Edits to a nanobody against a cupin domain protein

The target is a cupin domain-containing protein from Rivihabitans pingtungensis, and the sequence used here may be a single domain of it.

Target sequence: MLESVRFAGQCVELWHWQLAPGVTYEAEPDPPGSQEMLYIISGELVLTLDGLLRPLVTGTSIAFASDQPYRFHNPGPFMLRFSKNVLLAAE

The binder is a nanobody of 126 residues, numbered sequentially along its chain and not by an antibody scheme.

Starting binder sequence: QVQLVESGGGLVQAGDSLRLSCAASGRTDSLYAVAWFRQAPGKEREFVAAITWKGRNKYYADSVRGRFTISKDNAKNTVNLRMNSLKSEDTAIYYCAAGTRRDYDGPAFAEDYDYWGQGTQVTVSS

The two are predicted to dock like this:
């Protein structure tokens, strides 16, 4: 985690993430109402939401509801790098 | 400050299942993640799977995804690797490793782990 701030009982985080070639990250749901934004710095990320796959190439972005199970997969031969913003809803 | 003891290795046939266990003791409250690595003869150490110490998030290498499951037993401070559909390619010494660094999201690198078990041999015959 690079930075975090609090606003109106919510926490907003900024991350720089790395994921090695051929690795899958399986995430448990964040609190209800939580969201994430991704920006792909280098490599390719495959995002899986509710069984649906969405490939993201370098220079692309996405926002998604993170209060559900999701996965990040690096299908490529190089280190995947991306920035991640997390909006954690109040408990 | 953290000790790791692996168990559950052995000789099995292709298609069999095994369950490896890693018992953690000592100052485990500082841990961020526990992982399994493996090393086959003549090969470099390879990442297998990892779990965050809070027991919620998991990482898998492509070579094992769908066949292996990592989990944590909080009551016993034990991380388990259930290995199904074993192949001869899974033959290796399996190492449990634990790390404390919270600012890295790359659990696949052995350099990120501070504590290591002695290893347990898994041999899969055809």
């Amino acid at each position: 985690m690079l930075e975090s701030v609090r606003f109106a009982g919510q926490c907003v985080e900024l991350w720089h993430w790395q994921l090695a070639p051929g690795v899958t990250y399986e995430a448990e749901p964040d609190p209800p109402g939580s969201q994430e934004m991704l920006y792909i710095i280098s490599g390719e990320l495959v995002l899986t939401l509710d069984g649906l796959l969405r490939p993201l190439v370098t220079g692309t972005s996405i926002a998604f509801a993170s209060d559900q199970p999701y996965r990040f997969h690096n299908p490529g031969p190089f280190m995947l790098r991306f920035s991640k913003n997390v909006l954690l809803a109040a408990e | 400050q953290v000790q790791l003891v692996e168990s559950g290795g052995g000789l099995v046939q292709a298609g069999d299942s095994l369950r490896l266990s890693c018992a953690a003791s000592g100052r485990t409250d500082s841990l961020y993640a526990v992982a399994w690595f493996r090393q086959a003869p003549g090969k470099e150490r390879e990442f297998v799977a990892a779990i965050t110490w809070k027991g919620r998030n998991k990482y898998y290498a492509d070579s094992v995804r769908g066949r292996f499951t990592i989990s944590k037993d909080n009551a016993k401070n034990t991380v388990n690797l259930r290995m199904n559909s074993l192949k001869s390619e899974d033959t290796a010494i399996y190492y449990c490793a634990a790390g404390t660094r919270r600012d890295y999201d790359g659990p696949a690198f052995a350099e990120d782990y501070d504590y290591w078990g002695q290893g347990t041999q898994v041999t899969v015959s055809s």

The site lies mainly on two stretches of target strand, W15 to L19 and G22 to E26, together with nearby loops and R71 and H73. All structures and binding changes below are a computational model's predictions, not observations.

At the start, binder K58, Y60 and D62 form backbone hydrogen bonds with target E26, T24 and G22, respectively. In CDR2, binder N57 meets target Y25 and E28, while binder Y59 covers target L19, V23 and Y25. In CDR3, binder D105 lies against target W17, and binder F109 against target A20 and M79. Each design is made from, and compared with, the best one so far, called the template. All edits are to the binder.

1. Y59->W with G106->Y gives a design that is more likely to bind, by the model. In CDR2, W59 keeps the contacts with target V23 and Y25 but loses L19. In CDR3, G106 only grazes target Q18, and Y106 has no lasting contact. A broad indole ring plausibly suits the hydrophobic patch, but no new contact explains the gain, and neither edit can be credited alone. Both enter the template.

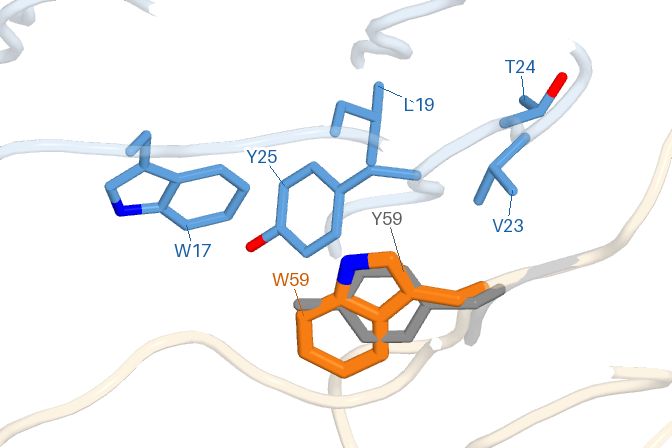
Y59->W beside target W17, L19, V23 and Y25, with the old side chain gray, the new one orange and target residues blue. These views use one predicted model apiece and draw its polar contacts as dashes; only those that persist from model to model count as bonds in the text.

2. D103->W and D105->L, both in CDR3, leave the nanobody far less likely to bind, by the model. W103 brushes target M1, where the aspartate has no regular partner. L105 loses the contact that D105 makes with target W17. Leucine might seem a natural partner for tryptophan, but the added hydrophobic bulk finds almost nothing to cover. The template is unchanged.

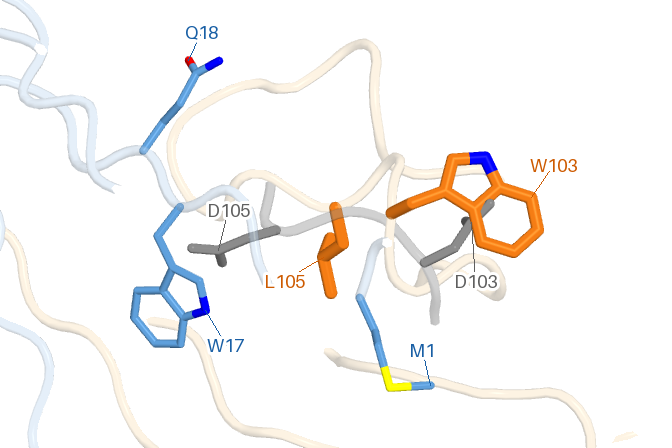
D103->W and D105->L near target M1, W17 and Q18.

3. With N57->W and K58->H in CDR2, the model rates binding as much less likely and cannot place the binder reliably. In the template, N57 rests against target Y25 and hydrogen bonds to it and to the backbone of E28, while K58 pairs its backbone with target E26. Tryptophan may be too large for this close polar fit, although the histidine could also contribute. Neither edit is kept.

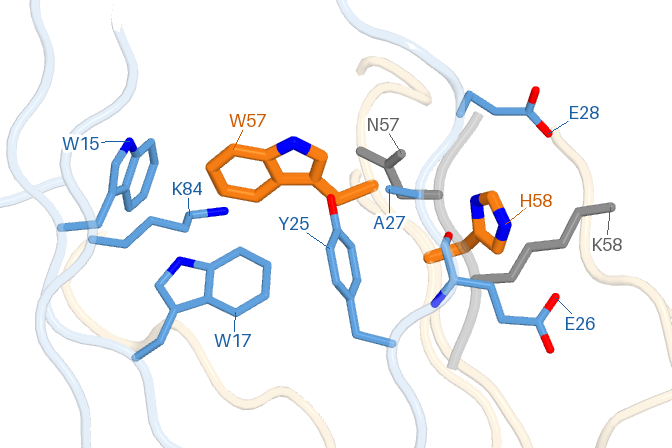
N57->W and K58->H alongside target Y25, E26, A27 and E28.

4. R56->Q plus N57->D is about as likely to bind as the template, by the model. R56 lies against target E28 and hydrogen bonds to the backbone of P29, whereas Q56 only skims E26 and E28. D57 retains the packing and hydrogen bond with target Y25 but loses the bond to the E28 backbone. The lost contacts therefore seem dispensable, and aspartate's similarity in shape to asparagine may preserve the fit at Y25. The template stays.

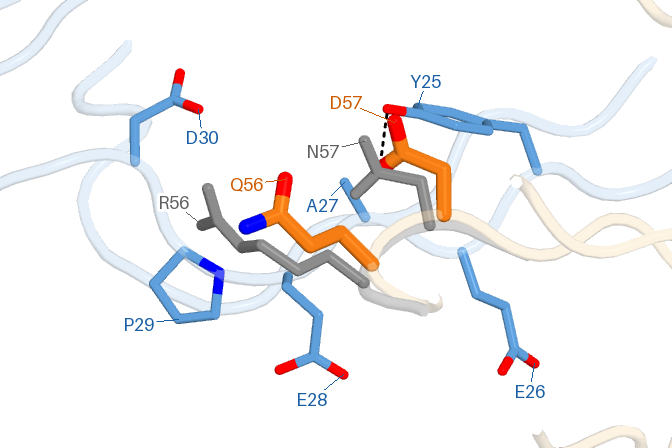
R56->Q and N57->D near target Y25, E26, E28 and P29.

5. W59->P and D103->G make binding far less likely, by the model, and no dependable bound structure emerges. Proline removes the ring that covers target V23 and Y25, and it may distort the backbone between binder K58 and Y60, both of which pair with the target strand. D103 has no stable contact to lose, so proline is the more obvious suspect, though glycine could loosen CDR3. Both edits are dropped.

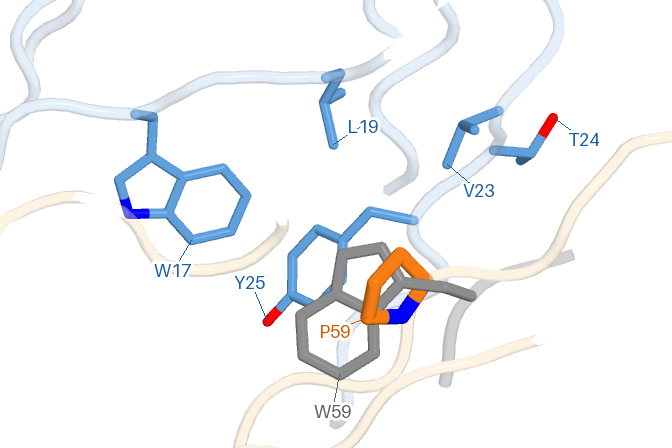
W59->P facing target L19, V23, T24 and Y25.

6. The design carrying R56->K and W59->Y is less likely to bind, by the model. K56 still lies against target E28 but lacks arginine's hydrogen bond to the P29 backbone. Y59 reaches target W17 and L19 as well as V23 and Y25. Wider contact thus brings no advantage in this pairing, and the contacts do not settle which edit is costly. The template is retained.

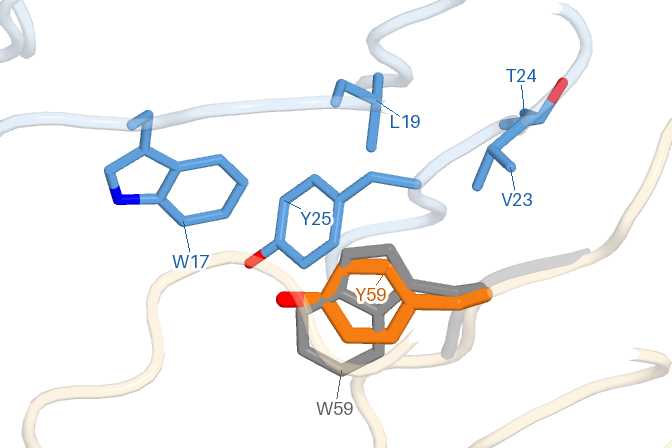
W59->Y among target W17, L19, V23 and Y25.

7. N57->R together with D105->E lowers the likelihood of binding, by the model. R57 keeps the hydrogen bond and packing with target Y25, but it loses the E28 backbone and brings a positive charge close to target K84. E105 touches target W17 as the aspartate does. Charge repulsion is a plausible cause, although the longer acid at 105 is not tested separately. Neither edit is carried forward.

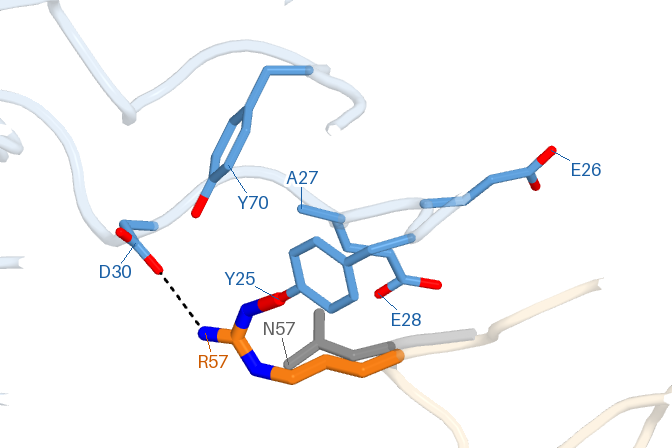
N57->R near target Y25, E26, A27 and E28.

8. After D105->Y and A108->S in CDR3, the model finds the nanobody less likely to bind. Y105 gives up target W17 and only brushes Q18, while binder W59 picks up a contact with W17. S108, like the alanine, lightly touches target A20 and V23. The clearest change is at 105, which suggests that a large ring cannot sit where the short aspartate does. The template stands.

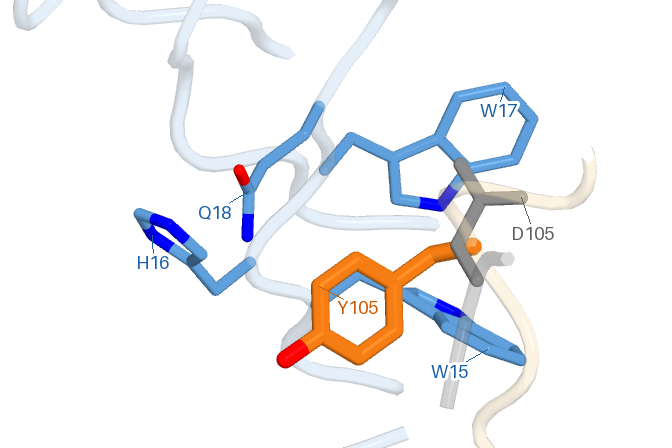
D105->Y beside target W15, H16, W17 and Q18.

9. W59->F and Y104->Q yield a design less likely to bind, by the model. F59 covers target V23 and Y25 and adds L19, while Q104 loses the tyrosine's faint contact with target Q18. These small shifts do not explain the decline. Phenylalanine lacks the polar group of tryptophan or tyrosine, and Y104 may help shape CDR3, but both ideas are conjecture. The edits are discarded.

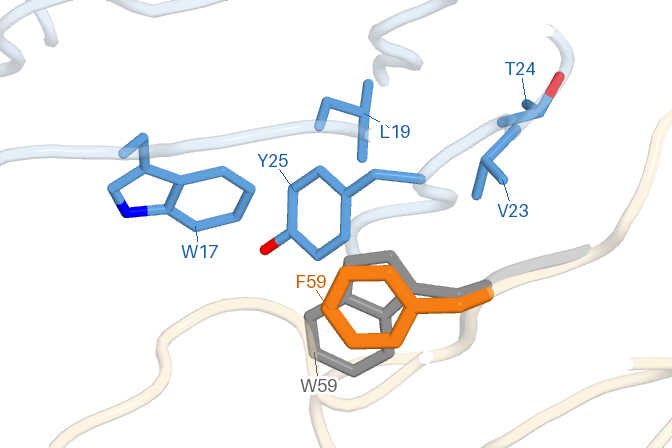
W59->F against target L19, V23 and Y25.

10. For N57->Y with D105->M, binding is far less likely, by the model, and the complex is too uncertain to read contacts from. The edits replace the short polar side chains that meet target Y25 and W17. As in design 3, a large ring at 57 accompanies the loss of a credible structure, which suggests crowding, though methionine may share the blame. The template is unchanged.

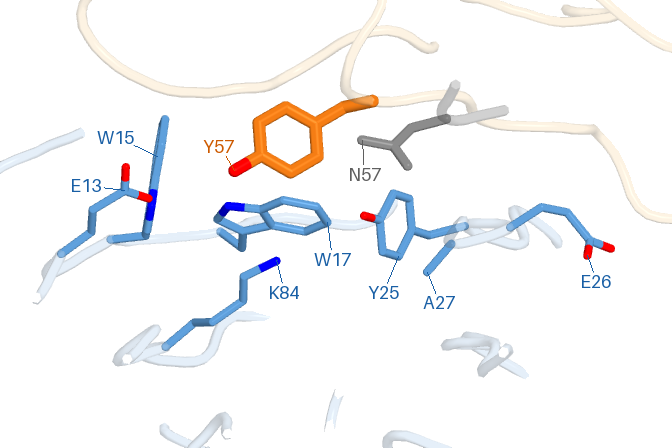
N57->Y near target W15, W17, Y25 and K84.

11. D103->S and Y104->P make the design less likely to bind, by the model. Neither aspartate nor serine at 103 holds a contact, and P104 grazes target H16 and Q18 where tyrosine grazes only Q18. With so little changed at the interface, the cost may lie in the shape of CDR3, whose backbone proline would restrict. Neither edit is adopted.

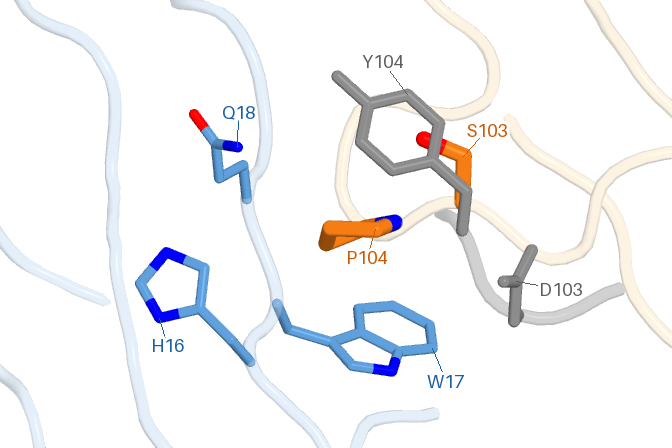
D103->S and Y104->P near target H16, W17 and Q18, with the old binder laid onto the new pose.

12. Combining D103->V and D105->I leaves binding much less likely, by the model. V103 makes no persistent contact, and I105 sits against target W15 instead of W17. As in design 2, two aspartates become hydrophobic and position 105 leaves W17, suggesting that this part of the loop needs polar side chains to sit well. The template remains.

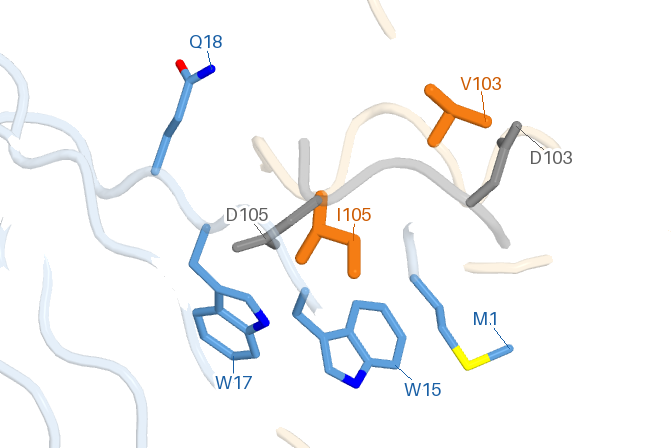
D103->V and D105->I near target M1, W15, W17 and Q18.

13. With Y104->R and F109->Y in CDR3, the likelihood of binding is essentially unchanged, by the model. R104 skims target Q18 as the tyrosine does, and Y109 keeps the ring contact with target M79. Position 104 evidently need not be aromatic, and there seems to be room for a hydroxyl at 109. The edits are not kept.

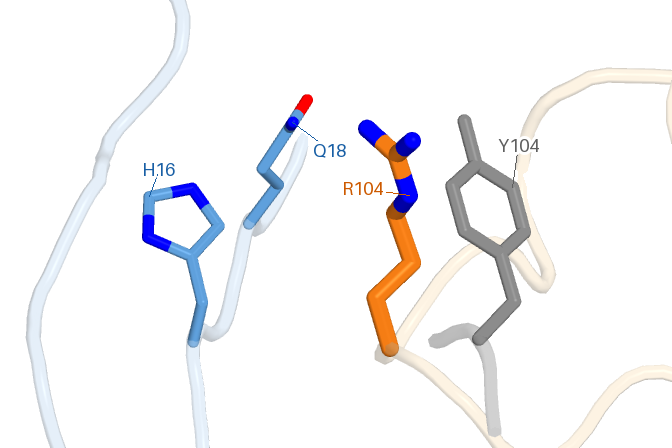
Y104->R beside target H16 and Q18.

14. R56->K paired with R102->Y is neither more nor less likely to bind, by the model. K56 again keeps target E28 and loses the bond to P29. In CDR3, R102 lightly touches target M1 and W15, and Y102 only W15. Both positions appear peripheral, unless opposing effects cancel. The template stays as it is.

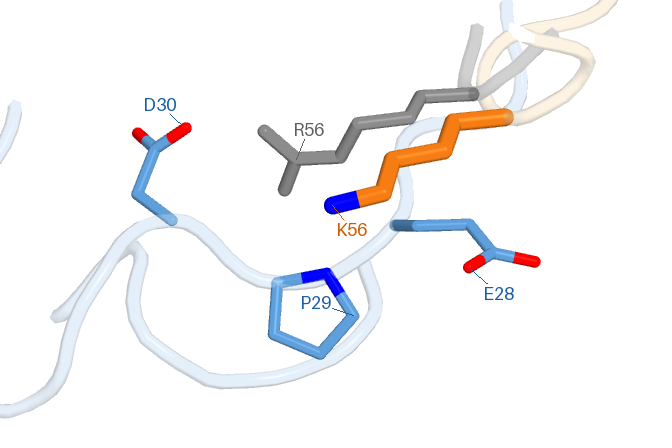
R56->K next to target E28, P29 and D30.

15. R56->G and N57->S produce a design more likely to bind, by the model. G56 loses the bond to target P29 and scarcely reaches E28. The smaller S57 preserves asparagine's packing on target Y25 and its hydrogen bonds to Y25 and the E28 backbone. No contact is added, so the benefit may come from a compact side chain at 57, from glycine letting CDR2 settle, or from both. This design becomes the template.

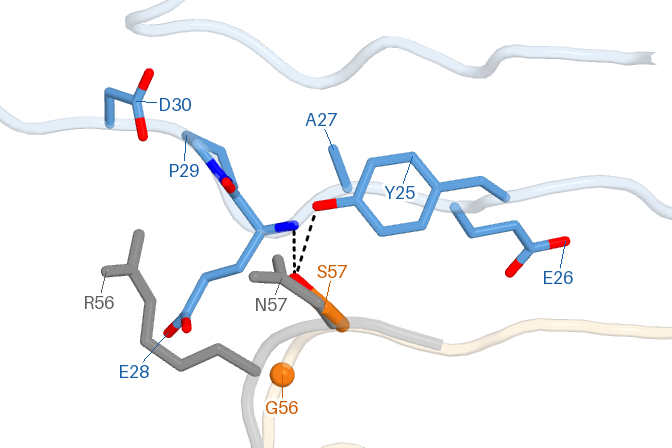
R56->G and N57->S beside target Y25, E26, E28 and P29.

16. On this template, W59->Y with D105->N raises the likelihood of binding, by the model. Y59 adds target L19 to V23 and Y25. N105 stays against target W17 and gains a hydrogen bond to the backbone of Q18, plausibly because its amide can donate one where aspartate cannot. Elsewhere, binder K58 gains a salt bridge to target E28, and binder D103 and P107 settle against target M1 and Q18. W59->Y also appears in the less favorable design 6, which points toward N105, but the different background prevents firm attribution. Both edits are kept.

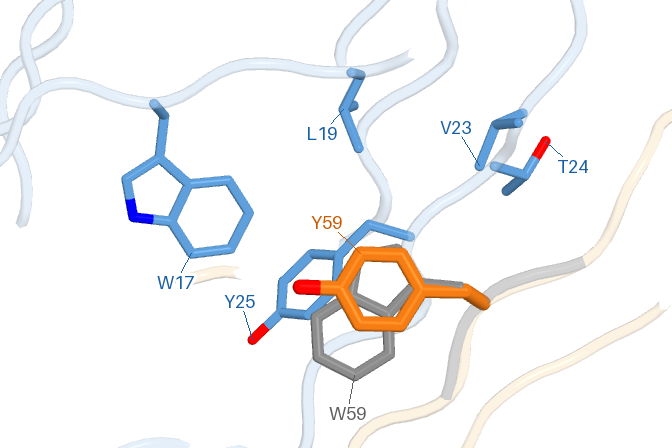
W59->Y against target L19, V23 and Y25.

Design 16 is the best overall. By the model, it is far more likely to bind than the starting nanobody, and its predicted interface is confident. It carries R56->G, N57->S, D105->N and G106->Y, with position 59 back to tyrosine.

Final binder sequence: QVQLVESGGGLVQAGDSLRLSCAASGRTDSLYAVAWFRQAPGKEREFVAAITWKGGSKYYADSVRGRFTISKDNAKNTVNLRMNSLKSEDTAIYYCAAGTRRDYNYPAFAEDYDYWGQGTQVTVSS

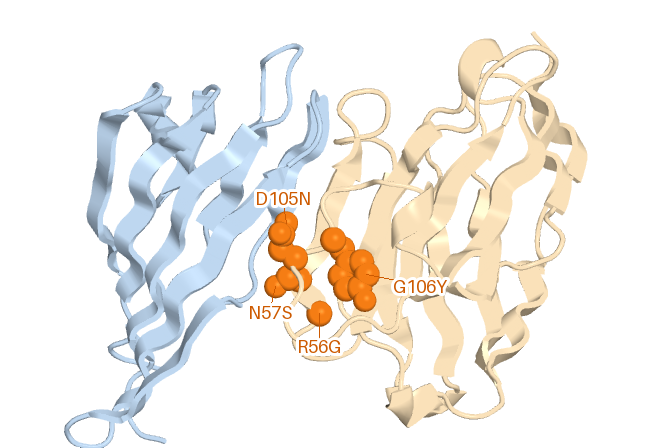
The final complex, with the target pale blue, the binder pale orange and side chains that differ from the start as orange spheres.

For this target, the predictions favor a binder that pairs with the strand from G22 to E26 through the backbones of its K58, Y60 and D62. Binder K58 and R65 add salt bridges to target E28 and E26, binder D62 hydrogen bonds to target H73, and binder F47 covers target V23. The framework contacts persist from start to finish but are not tested by edits.

The favored side chains are a small polar one at binder 57, against target Y25, and tyrosine or tryptophan at 59, over target V23 and Y25. At 105 the best design has asparagine, which meets target W17 and the Q18 backbone, and a ring at 109 covers target M79. Position 56 needs no long side chain, and Y106 has no clear interface role.

The predictions disfavor large rings or arginine at 57, proline at 59 or 104, and hydrophobic or longer side chains at 105, especially when 103 also becomes hydrophobic. Because every design changes two positions, these preferences are inferences from paired edits.